Client: My target is a DUF2867 domain-containing protein from Alphaproteobacteria, possibly a single domain of it: MRPMLVEVAPDVRHLLHDADFADAFAFVVDDPTLDAITAAERAIANPPSWVSSLMALRDLIVTPLGLRTRFDPALTQTVRVGAFPVLSKSPERVVLGFDDKHLDFRVAIDVAAVDEQRRRATVTTLVRTHNWLGRTYLTLIMPFHQRVVPGMMMQIERKVA

My starting design is a 79-residue minibinder: SEEMEKLFEYYAERFKKEGLPALAKFVNVLFKVAEEEGDVELAYEYAKKMKERLADENNPFVELLFEAALAYFEEKMKQ

Where do they meet?

Consultant: Binder helices 2 and 4 lie against a mostly hydrophobic, helical patch: target W50, L57, L60 and I61 along one stretch, and T139, L140, P143, F144 and R147 along another. All structures and outcomes here come from comparing computed models, and none is measured.

Client: In helix 4, binder F61 rests on target I61, and binder L65 on target F144. Would F61A with L65M bind more weakly than the start, or more strongly?

Consultant: More strongly, the prediction says, so both edits stay. Binder A61 only grazes target L57 and L60, while M65 reaches target L140 as well as F144. Less bulk at 61 or methionine's flexible reach could be responsible.

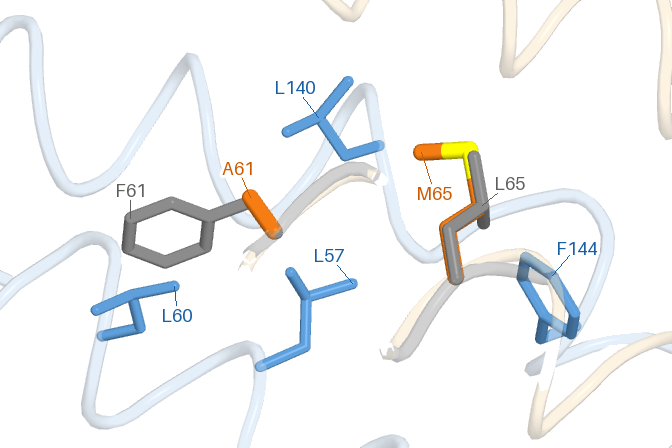
F61A and L65M near target L57, L60, L140 and F144, with the old binder laid onto the new pose; old side chains are gray, new ones orange and target residues blue. Only one of the repeated predictions is pictured each time, with dashes for its possible hydrogen bonds; the description keeps to bonds found in a majority of the models.

Client: Binder P60 just brushes target L60. True or false: P60F would outperform the best design so far.

Consultant: False, it is predicted to underperform. No reliable pose emerges, so contacts cannot tell us why.

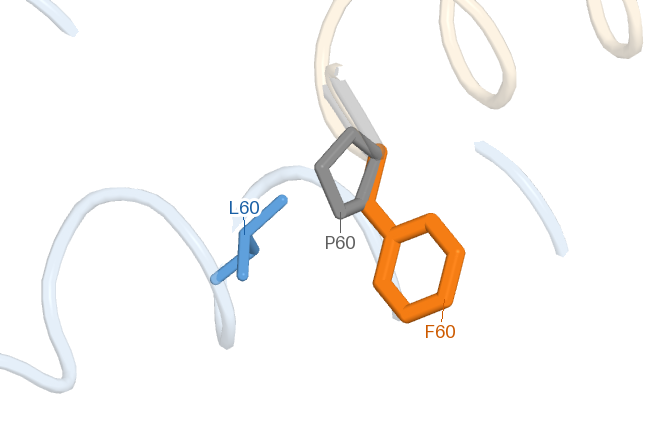
P60F beside target L60, with the variant laid onto the earlier pose.

Client: Binder A71 leans on target W50, while binder F73 has no lasting target contact. Does A71G with F73L weaken or strengthen the grip?

Consultant: It strengthens the modelled grip, and both edits carry forward. G71 hardly meets target W50, and L73 stays off the target. However, binder E75 now lies against W50, binder N28 hydrogen-bonds to target R147, and a like-charge approach between binder K76 and target R2 disappears. Smaller side chains may let the helices settle differently, though neither edit can be credited alone.

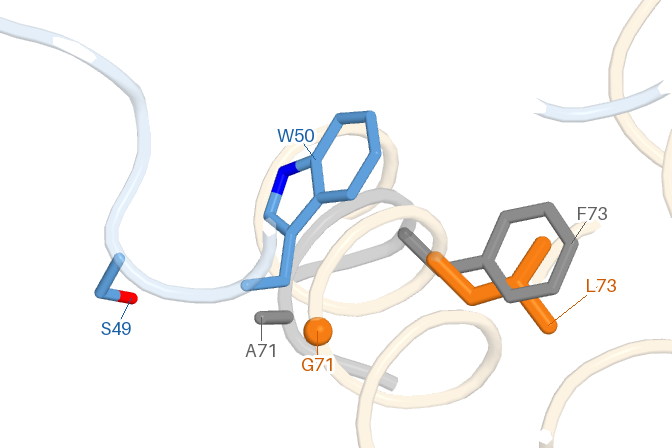
A71G and F73L with target S49 and W50.

Client: Binder A24, in helix 2, touches target L140, and binder M65 touches target L140 and F144. Would A24G with M65E bind more weakly or more strongly?

Consultant: Probably neither; the predictions are roughly equal, so neither edit is kept. G24 skims target T139, L140 and P143. E65 retains both contacts, perhaps through the nonpolar stem of glutamate. New packing from binder L20, P21 and V27 may offset the loss of N28's hydrogen bond.

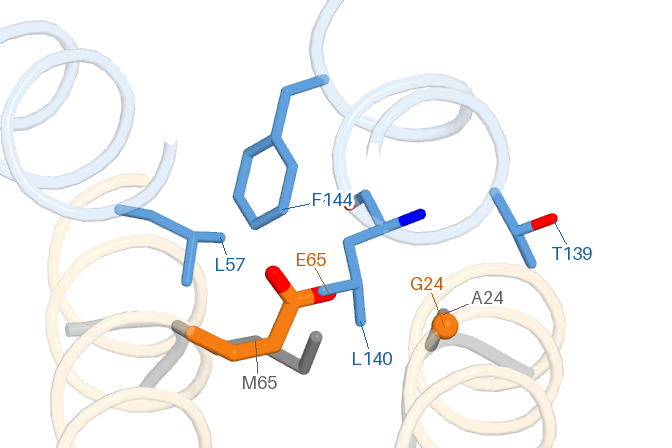
M65E and A24G among target L57, T139, L140 and F144.

Client: Binder A68 sits against target L54 and F144, and binder E75 both packs against and hydrogen-bonds to target W50. True or false: A68M with E75F would beat the best design so far.

Consultant: False, its predicted binding is far weaker. M68 adds target S53 and L57, but F75 has no stable contact and binder A69 loses target F144. Crowding at 68, the missing hydrogen bond, or both could explain it.

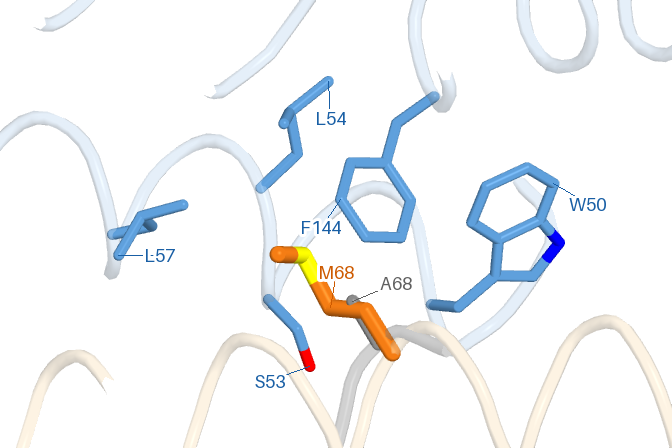
A68M among target W50, S53, L54, L57 and F144.

Client: Binder F31 lies across target P143, F144 and R147. Can you advise whether F31I weakens or strengthens the grip?

Consultant: It weakens it greatly in the prediction, leaving no dependable pose. A branched isoleucine plausibly cannot replace a broad, flat ring there.

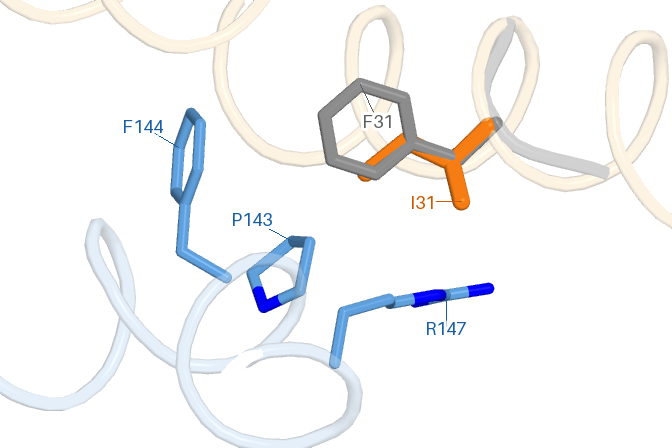
F31I near target P143, F144 and R147, with the variant laid onto the earlier pose.

Client: Binder L20 and A24 both touch target L140. Would L20M with A24F be weaker than the best design so far, or stronger?

Consultant: Much weaker, by the prediction. F24 reaches target L57, L140 and F144, but M20 has no steady contact, and binder N28, P60 and M65 each lose an interaction. The large ring may wedge the surfaces apart, although its effect is not isolated.

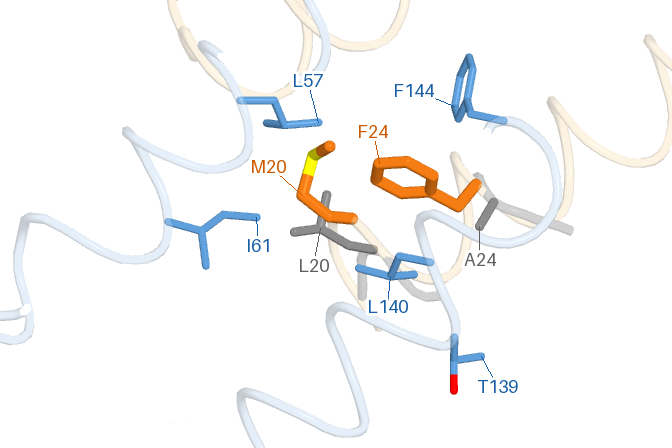
A24F and L20M among target L57, I61, T139, L140 and F144.

Client: Binder E35 forms a salt bridge with target R147. True or false: E35W would improve binding.

Consultant: False, it is expected to do far worse. W35 lies against target R147, but the salt bridge goes, as does binder N28's hydrogen bond. That arginine apparently prefers an opposite charge to an aromatic face.

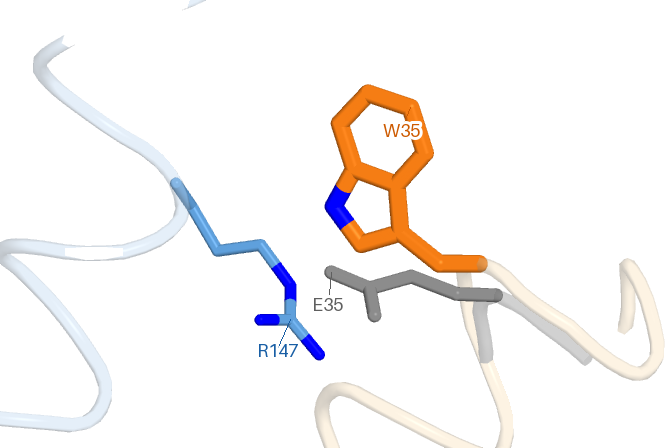
E35W beside target R147.

Client: Binder P60 now rests on target L60, and binder E67 grazes target W50 and S53. Does P60K with E67I loosen or tighten the grip?

Consultant: Neither; the computed grip is essentially unchanged, and the edits are left out. K60 still meets target L60, probably through its long hydrocarbon stem, and I67 settles on target S53. Both positions seem to allow some variety.

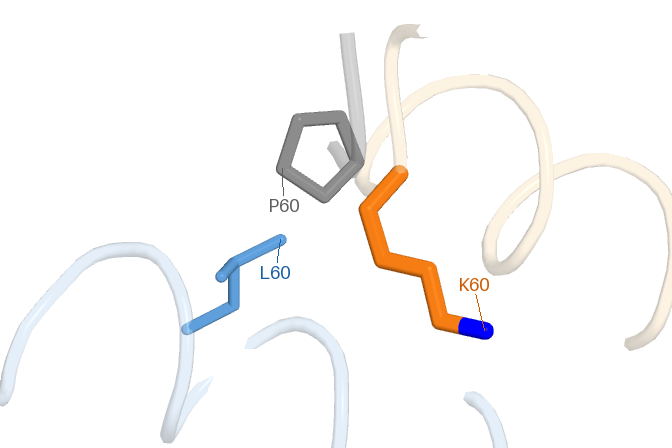
P60K beside target L60.

Client: The binder's own L54, in helix 3, makes no consistent target contact. Would L54A bind more weakly or more strongly?

Consultant: More strongly, as modelled, making this the best design so far. A54 is also off the target. Binder L20 gains target I61, while binder E75 stops packing against target W50 but keeps its hydrogen bond. The effect looks indirect, perhaps a shift in how the binder's helices fit together.

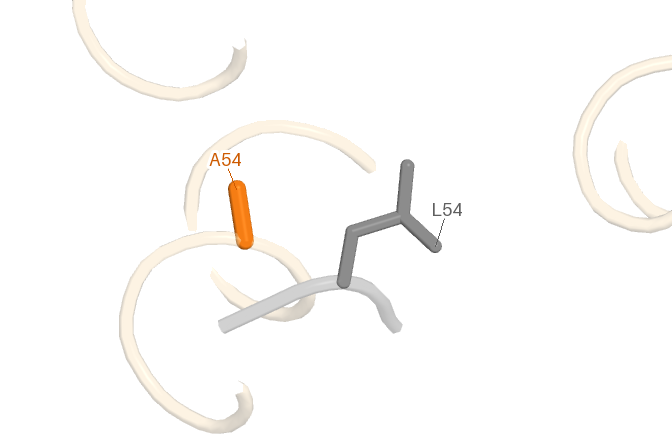
Binder edit L54A, with no target residue close enough to draw.

Client: Binder A61 only skims target L57 and L60. True or false: A61L would outperform the best design so far.

Consultant: False, it is predicted to underperform. L61 engages target L57, L60 and I61, but binder L20 loses target I61 and binder P21 loses target L140. Bulk here seems to displace helix 2 contacts, which fits the earlier gain when F61A came with L65M.

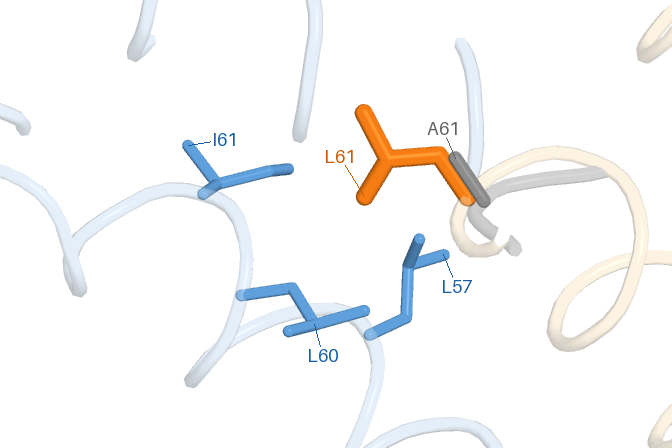
A61L among target L57, L60 and I61.

Client: Binder L20 touches target I61 and L140, and binder A69 touches target F144. Does L20M with A69L weaken or strengthen the hold?

Consultant: It weakens the predicted hold. L69 keeps target F144, and M20 keeps target L140 but loses I61. Methionine may fit less well than leucine, though extra bulk at 69 could also contribute.

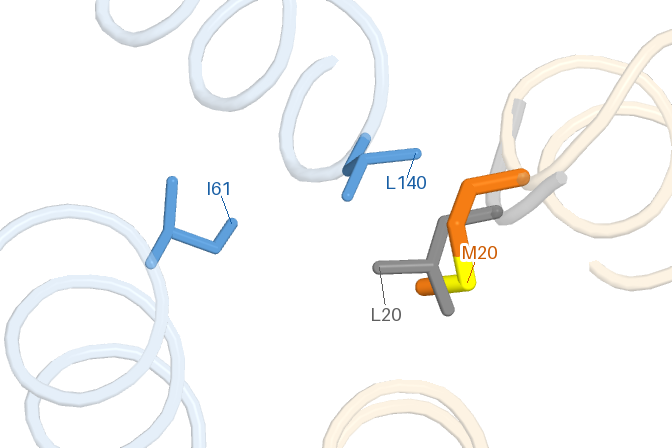
L20M with target I61 and L140.

Client: Binder E35 pairs with target R147, and binder A68 nestles against target L54 and F144. Would E35D with A68L be weaker or stronger?

Consultant: Far weaker, according to the prediction, with no trustworthy pose. Aspartate keeps the charge but may fall short of the arginine, and leucine may crowd position 68. This design cannot separate the two.

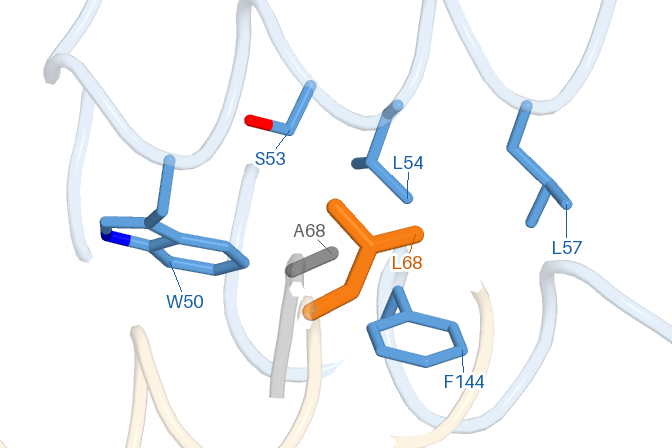
A68L among target W50, S53, L54, L57 and F144.

Client: Binder E67 now lies against target S53. True or false: E67R would beat the best design so far.

Consultant: False, the two are predicted to tie, so E67 stays. R67 keeps target S53, although binder L20 loses target I61. Tolerating a reversal suggests that charge matters little at 67.

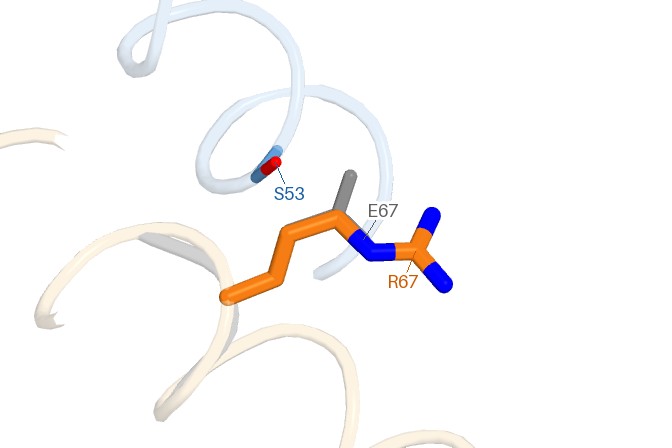
E67R beside target S53.

Client: Binder N28 touches target P143 and hydrogen-bonds to target R147, while binder G71 brushes target W50. Does N28Y with G71V weaken or strengthen the grip?

Consultant: It sharply weakens the computed grip, and no convincing pose remains. Tyrosine may be too large to make asparagine's hydrogen bond, and valine may crowd target W50, but both are guesses.

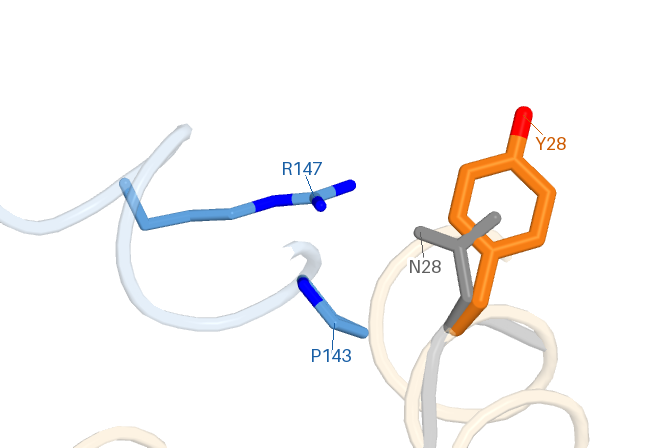
N28Y near target P143 and R147, with the variant laid onto the earlier pose.

Client: Binder V27 sits against target F144. Would V27M bind more weakly than the best design so far, or more strongly?

Consultant: Much more weakly, as modelled. M27 adds target P143 and binder M65 gains target L57, yet binder L20 loses target I61 and binder P21 loses target L140. The longer side chain may lift that end of helix 2.

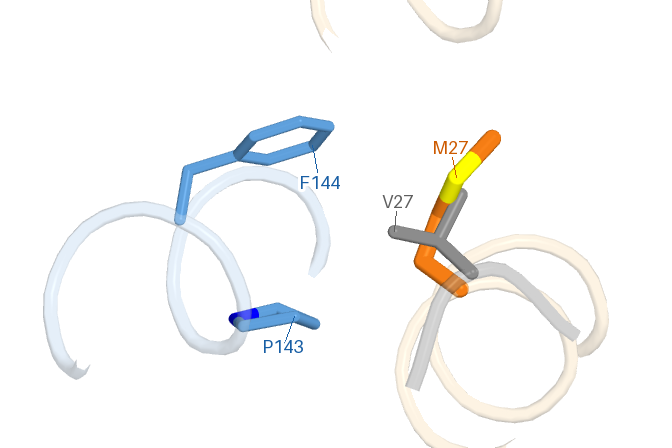
V27M with target P143 and F144.

Client: Take the same valine on target F144. True or false: V27L would improve binding.

Consultant: False, it too is predicted to fall far behind. L27 touches target P143 and F144, the same L20 and P21 contacts vanish, and binder M65 loses F144. With both larger residues faring badly, the space appears to be about valine's size.

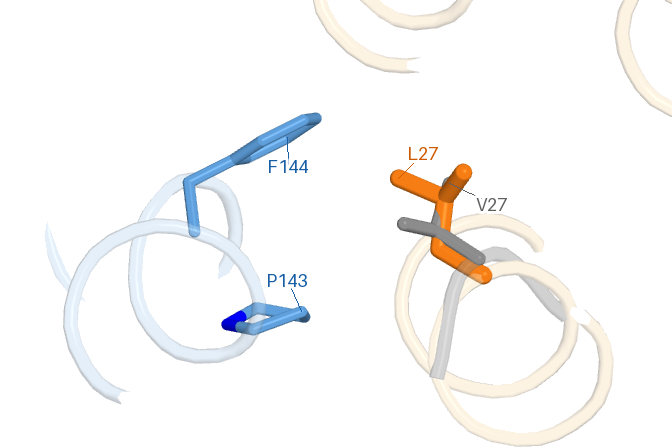
V27L near target P143 and F144, with the old binder laid onto the new pose.

Client: Binder L20 spans target I61 and L140. Does L20I loosen or tighten the grip?

Consultant: It loosens the predicted grip. I20 retains only target L140, while binder P21 and A24 both lose that residue, P21 shifting to target T139. Branching nearer the backbone probably spoils the fit even though the size is unchanged.

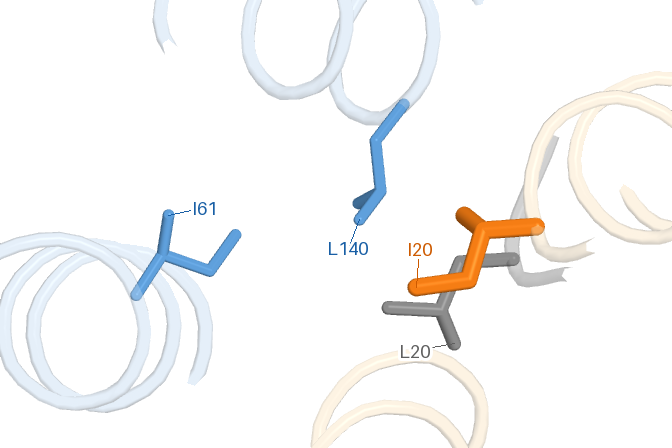
L20I with target I61 and L140.

Client: Which design is best overall?

Consultant: The one carrying L54A, F61A, L65M, A71G and F73L. It is predicted to bind far better than the start, with a confidently modelled interface. Its sequence is: SEEMEKLFEYYAERFKKEGLPALAKFVNVLFKVAEEEGDVELAYEYAKKMKERAADENNPAVELMFEAALGYLEEKMKQ

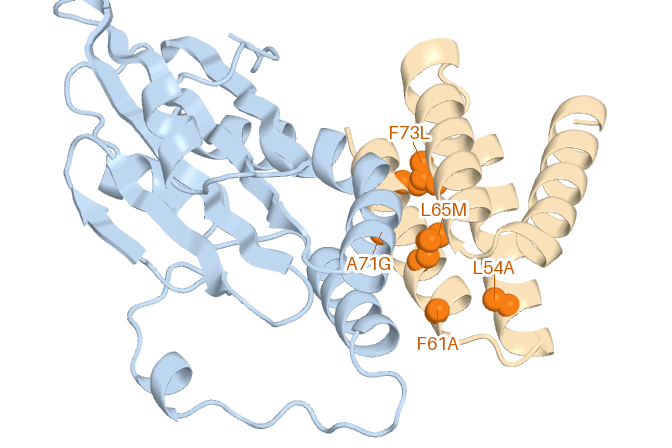
The final complex, with the target pale blue, the binder pale orange and side chains that differ from the start as orange spheres.

Client: So what does this target want from a binder?

Consultant: The predictions favor a closely fitted hydrophobic face with polar partners for target R147 and W50. On binder helix 2, that means leucine at 20 bridging target I61 and L140, with compact P21 and A24 alongside. It also means valine at 27 on target F144 and an aromatic ring at 31 across target P143, F144 and R147. Binder N28 and E35 give that arginine a hydrogen bond and a salt bridge.

On helix 4, they favor binder L64 on target A56 and L57, M65 on target L140 and F144, and Y72 and E75 at target W50. Small residues are preferred at binder 61 and apparently at 68, 69 and 71, although those three change only in paired edits. Binder 67 accepts either charge, and alanine at binder 54 helps from outside the interface.

They argue against enlarging binder 27 or 61, reshaping 20, putting phenylalanine at 60 and probably 24, or giving up the ring at 31 or the salt bridge at 35. In these models, a bigger side chain often gains contacts of its own while costing its neighbours theirs.